User: The target is 50S ribosomal protein L7ae from Ruminococcus, possibly just one domain of it, and the binder is an antibody Fv.

Target sequence: MNCQQKIINLMTICRKAGKLIIGFDAAKNAVSDGSACCILISEDISDNTLKKIMNISGSIPVIKTGMKCSEAELYFNRKAAVAAVCDKGFARRFGELASQIKG

Starting Fv: VH: EVQLVQSGGDLVQPGGSLRLSCAVSGFDIDLNAMTWVRQAPGRGLEWVSLIKVSGSTYYADSVKGRFTISRDNSKNTLYLQMNSLRVEDTAVYYCARARLGGGIVGYRQYWGQGTLVTVSS VL: DIQMTQSPSALSASVGDRVTITCQASQDIRKLLNWYQQKPGKAPKLLIYDASTLQTGVPSRFSGGGSGTDFTFTISSLQPEDIATYYCHQIYDYPWTFGQGTKVELK

Co-folded model of the target and the binder:
Amino acid sequence: MNCQQKIINLMTICRKAGKLIIGFDAAKNAVSDGSACCILISEDISDNTLKKIMNISGSIPVIKTGMKCSEAELYFNRKAAVAAVCDKGFARRFGELASQIKG
Amino acid sequence: EVQLVQSGGDLVQPGGSLRLSCAVSGFDIDLNAMTWVRQAPGRGLEWVSLIKVSGSTYYADSVKGRFTISRDNSKNTLYLQMNSLRVEDTAVYYCARARLGGGIVGYRQYWGQGTLVTVSS
Amino acid sequence: DIQMTQSPSALSASVGDRVTITCQASQDIRKLLNWYQQKPGKAPKLLIYDASTLQTGVPSRFSGGGSGTDFTFTISSLQPEDIATYYCHQIYDYPWTFGQGTKVELK
């Protein structure tokens, strides 16, 4: 299973655990209140949205999922360009998987 | 506010040992790759070592086998254990949050203030 | 190991001048190259990552370009506060390596 597939699988598990917050505004709030441990972004995130995420992320890692916004609908019943991971254990696993990607 | 506060620099003799510390506030060290970079007086920057989120470690050839990077996640502190020190290890040592590229798109890079290690007989 | 060759090793320029520094990698490193500014007695400061992307808060007079083995760093209009040593740094493969540095001075 490649790194992208492992990331998608982990997102599904993370959501079932109640630790994945989907949407730009919800993710922004999770960053502001300190509950976000990392931010996940879609492969096809717009430049404008990415700029906004980079402006609010502070010290929190921003990680590409490799999944298109529309593909998220298949797994989460909504399109998603941005999500926050609100658990340190899950965020550690996302960071480990993402670091195996050379670009 | 992010801070990387370094300590442990000293004057030591060749063959001696020293442990450098880098205490971090403002981000979780176990969610980020961390690195050591050194600079000999009047010289350029030299990468020394890195520890990934996974715990995997990497070293420059010049220090491999003598230096050990480690972290204590409960203290949010990065360490560099330096053994069998040589005169050419004399440098200011910096800790920093590493940027790996690839799937991790963004975060700001932060550096410690630097600490001087002098190896002299 | 990947060698990074920077040129020039030093340059003098006047305020307002366009300054260009080049960095050549001994093998293809894609765009996995950073540019750092360092002033005496201070830690390095990241200006540009992924060859051309400006770090948040860095003035737009700084820019970078290139891919593969040949990279450029440009200051479009040199300011007095830009007097520093500049380093390229590849993060494509271990061991990570820096260029030798370019000292930028006022004429």

Where does it sit?

Expert: All structures and binding effects here are computed, not measured. Numbering is sequential along each chain; H: and L: mark heavy and light chains, and target residues have no prefix. The heavy chain covers a helix bearing Lys88, Arg92, Glu96 and Ser99, the loop at Ser59 and Pro61, and a strand edge where CDR-H3 pairs with Val62 and Lys64. The target's tail, Ile101 to Gly103, lies nearby. Each candidate is compared with the template, the best design so far.

User: H:Val53 in CDR-H2 packs against Arg92 and Glu96, its backbone hydrogen-bonded to Arg92. Does H:Val53Leu improve binding?

Expert: Yes, predicted binding goes up, making this the template. Leucine contacts Arg92 and Gly95, though the hydrogen bond goes and H:Tyr107 leaves Pro61. The longer side chain probably fills the space over that glycine.

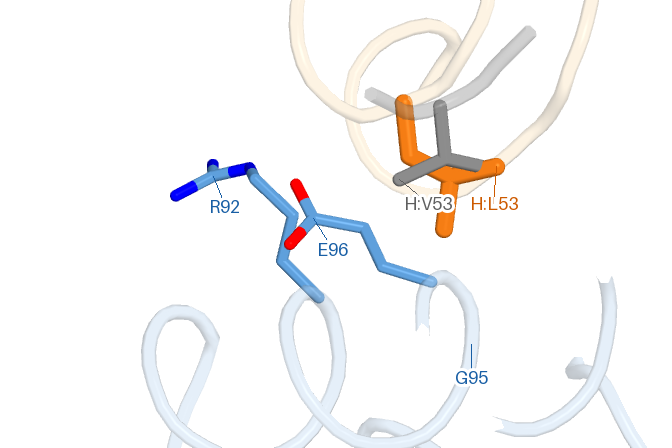
H:Val53Leu beside Arg92, Gly95 and Glu96, with the old side chain gray, the new one orange and target residues blue. In every panel, a dashed line is a polar contact in that particular model; the text follows the consensus of the predictions, so the two can differ.

User: L:Arg30 in CDR-L1 and L:Asp93 in CDR-L3 only graze Lys102. Can I order L:Arg30Asn with L:Asp93Ser without losing binding?

Expert: Predicted binding holds steady, and the template stays. Asparagine brushes Lys102 and Gly103, serine makes no lasting contact, and H:Ile104 leaves Ala98. Both swapped positions seem peripheral.

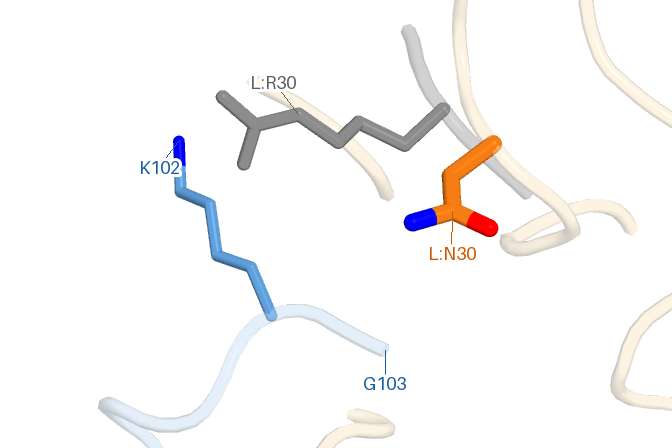
L:Arg30Asn near Lys102 and Gly103.

User: H:Leu100 in CDR-H3 rests on Ser99. How does H:Leu100Glu affect the favourability of binding?

Expert: It rises in the prediction, so the swap is kept. Glutamate still rests on Ser99. Elsewhere, H:Gly102 gains a backbone bond with Ile101, H:Val105 reaches Ile41 and H:Arg108 bonds to Met54's backbone, while H:Ile104 loses helix contacts. The benefit may come from the loop resettling.

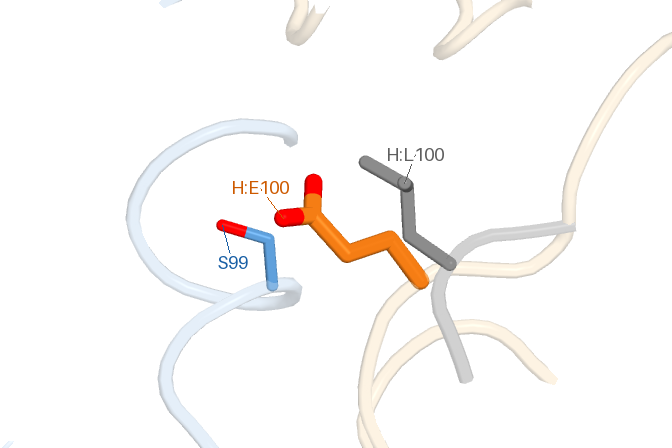
H:Leu100Glu beside Ser99.

User: H:Gly102 makes that backbone bond, and H:Gly103 makes others with Lys64 and Ala98. Would H:Gly102Met with H:Gly103Ala raise or lower binding?

Expert: Raise it, by prediction; both enter the template. The Ile101 and Lys64 bonds survive, methionine lies against Lys102, and alanine trades the Ala98 bond for packing on Ala98 and Ile101. Added nonpolar contact and a stiffer loop may help, though neither swap is isolated.

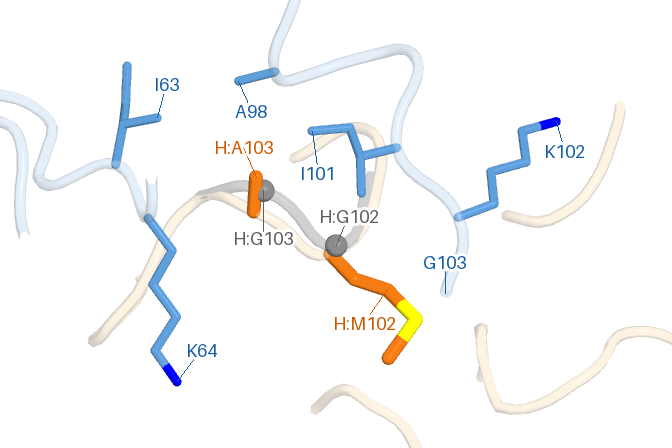
H:Gly102Met and H:Gly103Ala among Lys64, Ala98, Ile101 and Lys102.

User: H:Ile104 skims Val62 and Ile63, while L:Tyr92 in CDR-L3 holds Lys102 by packing and a backbone hydrogen bond. Does H:Ile104Lys with L:Tyr92Glu bind better?

Expert: No, predicted binding is far worse. Lysine reaches Gly95 and Ala98, but glutamate makes no stable contact, L:Leu32 loses Lys102 and H:Met102 loses its Ile101 bond. Either a charge in a nonpolar patch or the loosened tail could be responsible.

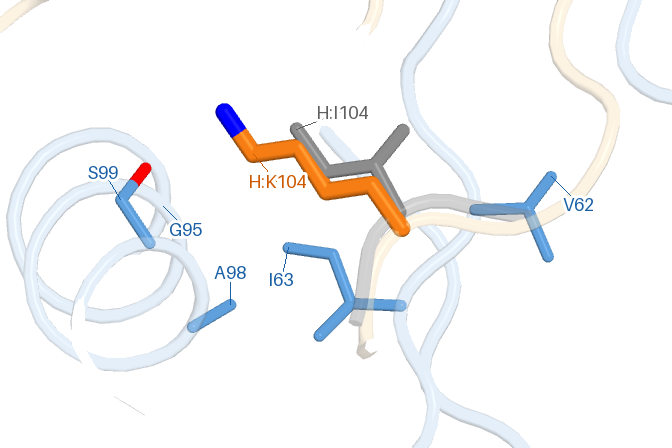
H:Ile104Lys near Val62, Ile63, Gly95 and Ala98.

User: Given those same Lys102 contacts, can I order L:Tyr92Phe safely?

Expert: Binding is expected to hold, with no change of template. Phenylalanine preserves both contacts, so the hydroxyl looks dispensable.

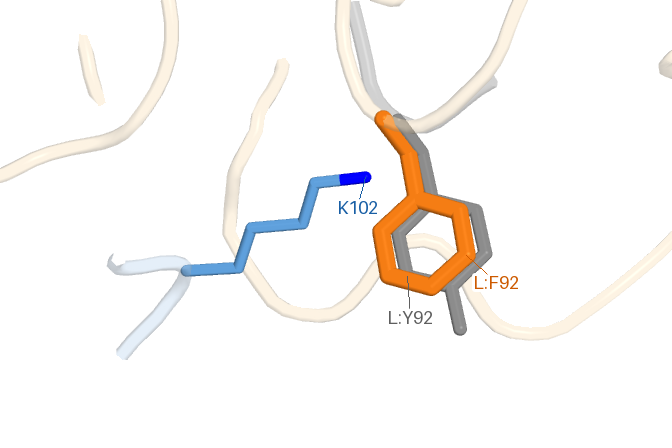
L:Tyr92Phe beside Lys102.

User: H:Ala103 bonds to Lys64 and nestles against Ala98 and Ile101; H:Ile104 skims the strand. What do H:Ala103Asp and H:Ile104Phe together do to binding?

Expert: Its computed favourability falls sharply. Aspartate keeps alanine's contacts, and phenylalanine spreads over Pro61, Ile63, Gly95, Ala98 and Ser99. Contacts alone don't explain the loss, but burying a carboxylate against nonpolar residues may be costly.

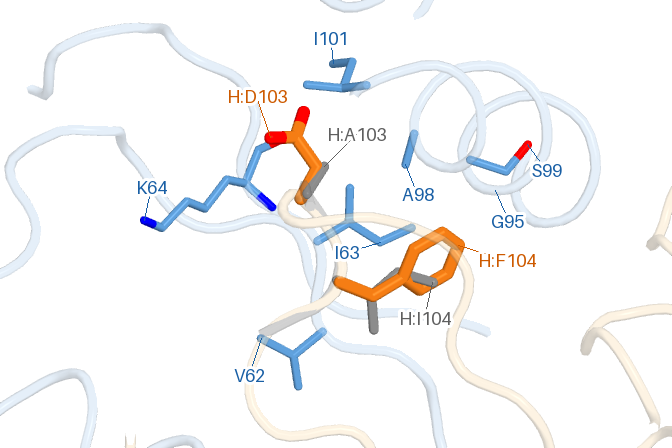
H:Ala103Asp and H:Ile104Phe among Ile63, Lys64, Gly95, Ala98 and Ile101.

User: L:Leu32 in CDR-L1 leans on Lys102. Would L:Leu32Glu raise or lower binding?

Expert: The prediction lowers it greatly. Glutamate forms a salt bridge with Lys102, but L:Tyr92 stops packing there. Nonpolar contact with the lysine's hydrocarbon stem apparently matters more than pairing its charge.

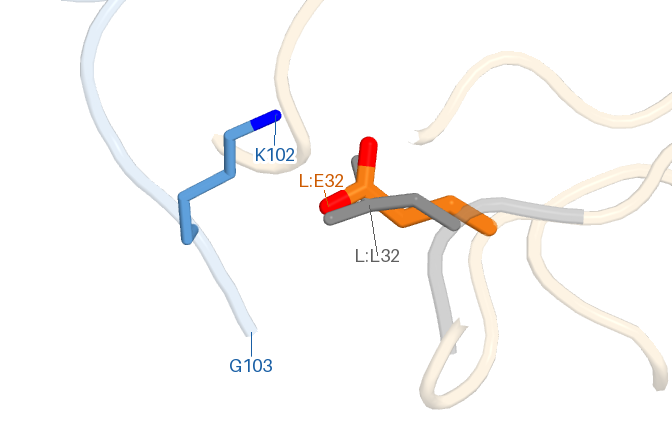
L:Leu32Glu near Lys102 and Gly103.

User: H:Gly106 in CDR-H3 hardly reaches Met54. Does H:Gly106Tyr help?

Expert: No, modelled binding stays about the same, so glycine remains. The ring settles on Met54 and Pro61; why that brings no gain is unclear.

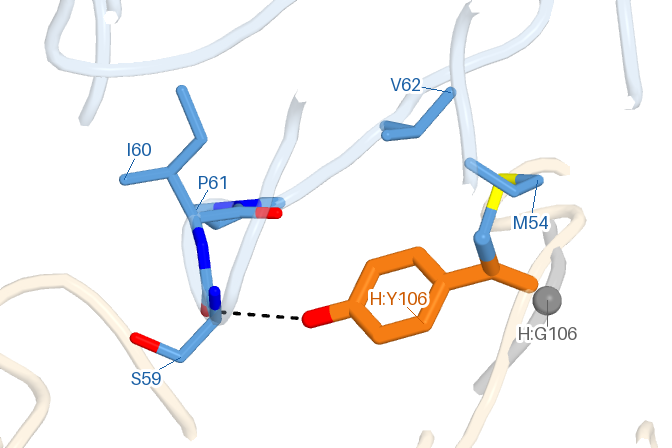
H:Gly106Tyr beside Met54 and Pro61.

User: H:Phe27 in CDR-H1 now just brushes Ser59. Can I order H:Phe27Leu without losing binding?

Expert: Predicted binding is steady, and the template stands. Leucine is equally marginal, though H:Asp28 stops packing on Lys88. The ring seems to offer the target little.

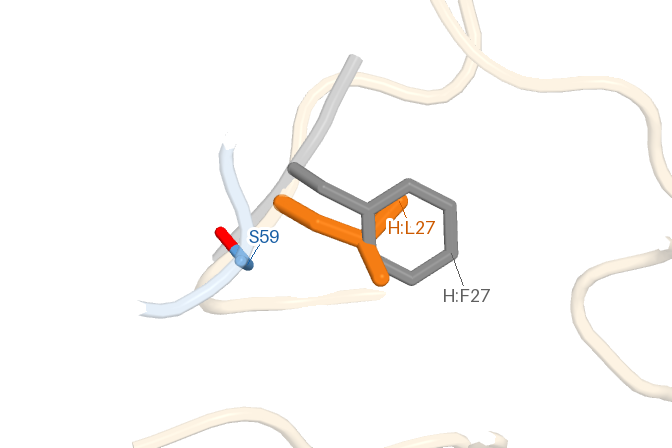
H:Phe27Leu near Ser59.

User: H:Asp30 in CDR-H1 forms salt bridges with Lys88 and Arg92; H:Gly101 in CDR-H3 grazes Ala98, Ser99 and Ile101. How does binding respond to H:Asp30Phe with H:Gly101Pro?

Expert: It becomes much less favourable in the model. Phenylalanine lies on Arg92 without either bridge, and proline only skims Ser99 and the tail. H:Glu100 leaves Ser99, and H:Arg71 ends up near the like-charged Arg92. Lost charge balance or a strained loop could each contribute.

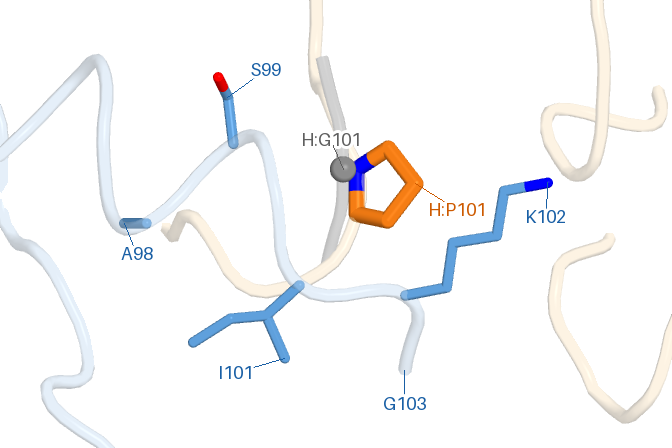
H:Gly101Pro near Ser99, Ile101, Lys102 and Gly103.

User: H:Leu53 covers Arg92 and Gly95. H:Val105 touches Ile41 and Lys64 and pairs with Val62's backbone. Would H:Leu53Glu with H:Val105Arg raise or lower binding?

Expert: Lower it, the prediction says. Those contacts persist and H:Lys52 gains a bond to Ser99, but H:Leu31 leaves Ala91. The glutamate sits near Glu96 and the arginine against Lys64, so either may suffer repulsion.

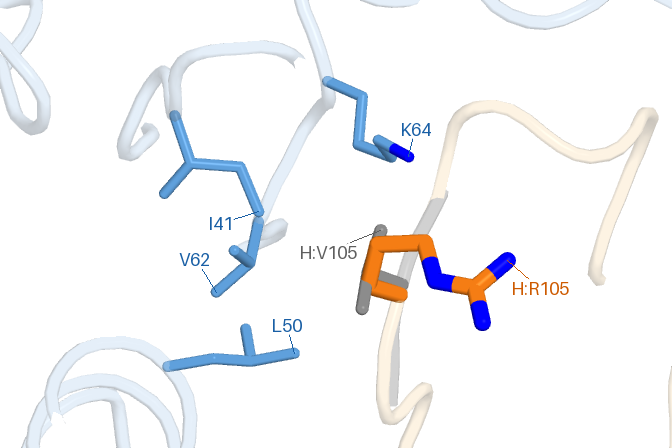
H:Val105Arg among Ile41, Leu50, Val62 and Lys64.

User: With H:Asp30 bridging Lys88 and Arg92, and H:Ile104 skimming Val62 and Ile63, does H:Asp30Glu plus H:Ile104Phe bind better?

Expert: Yes, computed binding improves, and this becomes the template. Glutamate only grazes Lys88 and Arg92, while the ring packs on Pro61, Ile63, Gly95 and Ala98. Filling that nonpolar patch is the likelier benefit, though it isn't isolated. This also points to H:Ala103Asp as the problem in the earlier phenylalanine candidate.

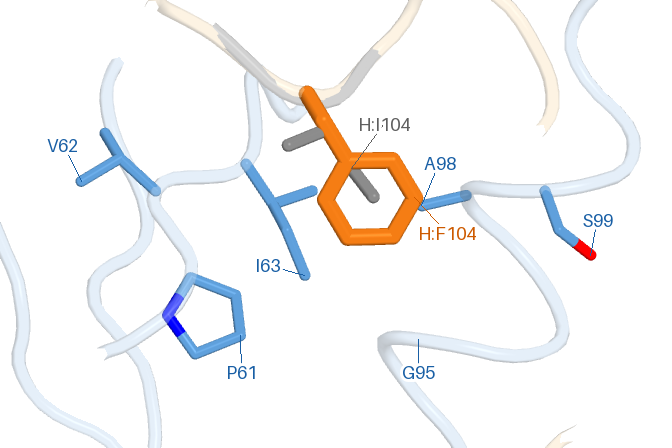
H:Ile104Phe among Pro61, Ile63, Gly95 and Ala98.

User: L:Leu32 still leans on Lys102. Can I order L:Leu32Asp without losing binding?

Expert: No, a large drop is predicted. Aspartate finds no lasting contact, H:Met102 and L:Tyr92 stop packing on Lys102, and the Ile101 backbone bond breaks. Together with the glutamate result, this suggests leucine supports a nonpolar cradle for the lysine.

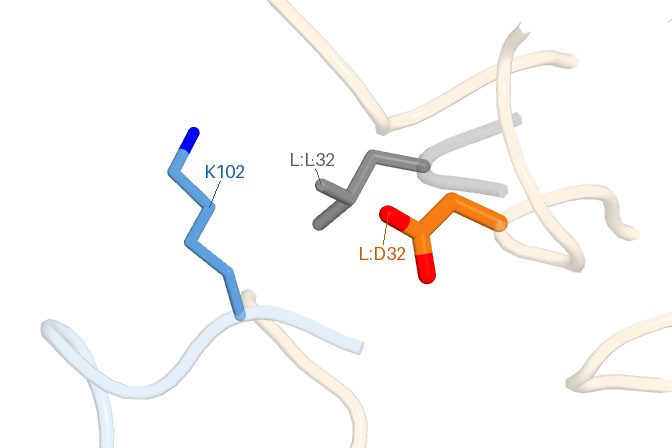
L:Leu32Asp near Lys102.

User: H:Met102 bonds to Ile101's backbone and lies against Lys102. How does H:Met102Glu affect favourability?

Expert: It falls steeply in the prediction. Glutamate merely brushes Lys64, Lys102 and Gly103, the backbone bond goes, and both L:Leu32 and L:Tyr92 lose their packing on Lys102. An acid again seems to disrupt the cradle.

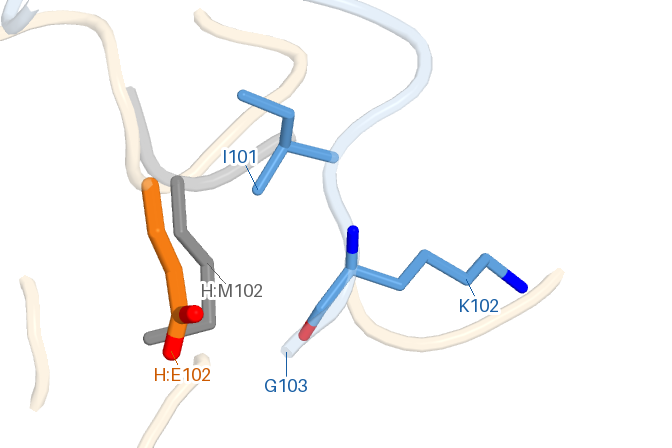
H:Met102Glu near Ile101, Lys102 and Gly103.

User: H:Glu100 rests on Ser99, and L:Arg30 grazes Lys102 and Gly103. Would H:Glu100Ile with L:Arg30Leu raise or lower binding?

Expert: Lower it considerably, by prediction. Isoleucine keeps Ser99, leucine packs on Lys102 and H:Phe104 gains Ser99, so the contacts don't explain it. Glutamate's earlier advantage over leucine hints that H:100 prefers an acid, but either swap could be responsible.

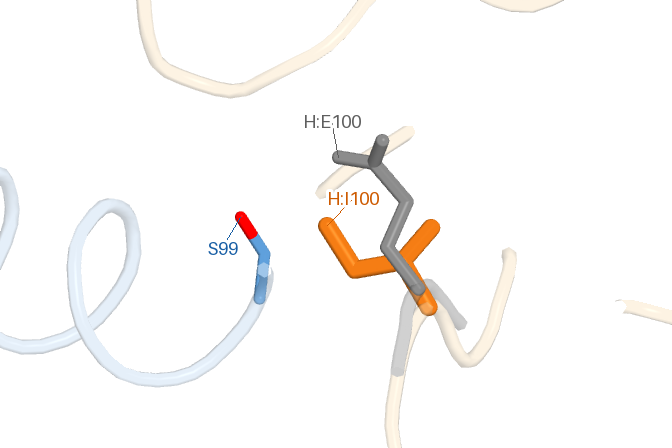
H:Glu100Ile beside Ser99.

User: L:Tyr92 still packs on Lys102 and bonds to it through its backbone. Does L:Tyr92Leu improve binding?

Expert: No, predicted binding is about level, and tyrosine stays. Leucine loses the packing but keeps the hydrogen bond, which may be the more important contact.

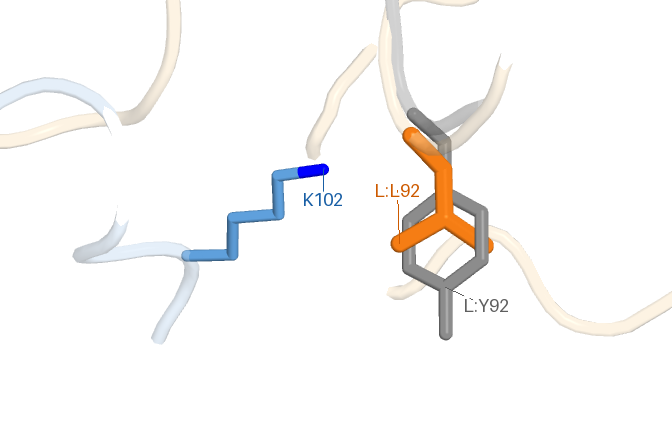
L:Tyr92Leu near Lys102.

User: Which design is best overall?

Expert: The one carrying H:Asp30Glu, H:Val53Leu, H:Leu100Glu, H:Gly102Met, H:Gly103Ala and H:Ile104Phe, with the original light chain. It is predicted to bind far better than the start, with a confidently modelled interface.

Its sequence: VH: EVQLVQSGGDLVQPGGSLRLSCAVSGFDIELNAMTWVRQAPGRGLEWVSLIKLSGSTYYADSVKGRFTISRDNSKNTLYLQMNSLRVEDTAVYYCARAREGMAFVGYRQYWGQGTLVTVSS VL: DIQMTQSPSALSASVGDRVTITCQASQDIRKLLNWYQQKPGKAPKLLIYDASTLQTGVPSRFSGGGSGTDFTFTISSLQPEDIATYYCHQIYDYPWTFGQGTKVELK

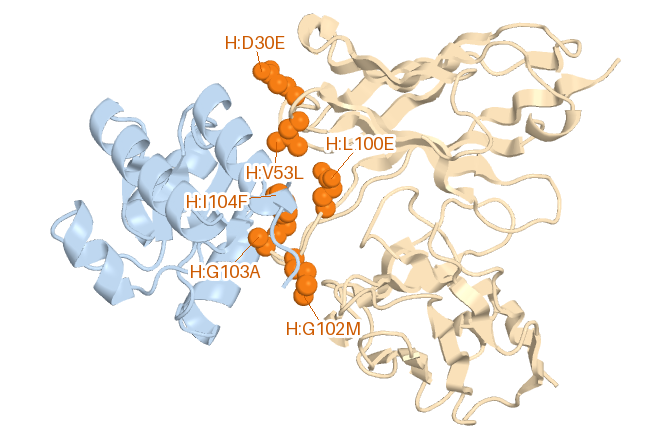
The whole final complex, with the target pale blue, the binder pale orange and side chains that differ from the start as orange spheres.

User: What does this target want from a binder?

Expert: The predictions favor a CDR-H3 that pairs its backbone with Val62, Lys64 and Ile101, reinforced by nonpolar side chains: small alanine at H:103, an aromatic ring at H:104 between strand and helix, and valine at H:105 against Ile41 and Leu50. They favor leucine at H:53 over Gly95, glutamate at H:100, and H:Met102 and L:Leu32 cradling Lys102. H:Leu31 on the helix, the H:Asp28 salt bridge to Lys88 and hydrogen bonds to Ser59 complete the interface.

There is latitude at H:27 and H:106, and L:92 accepts tyrosine, phenylalanine or leucine. The clearest predicted penalty comes from acids at L:32 or H:102, despite the neighbouring lysine. Charges at H:53, H:103, H:104, H:105 or L:92, and the combinations H:Asp30Phe with H:Gly101Pro and H:Glu100Ile with L:Arg30Leu, also look worth avoiding, though that evidence comes only from paired swaps.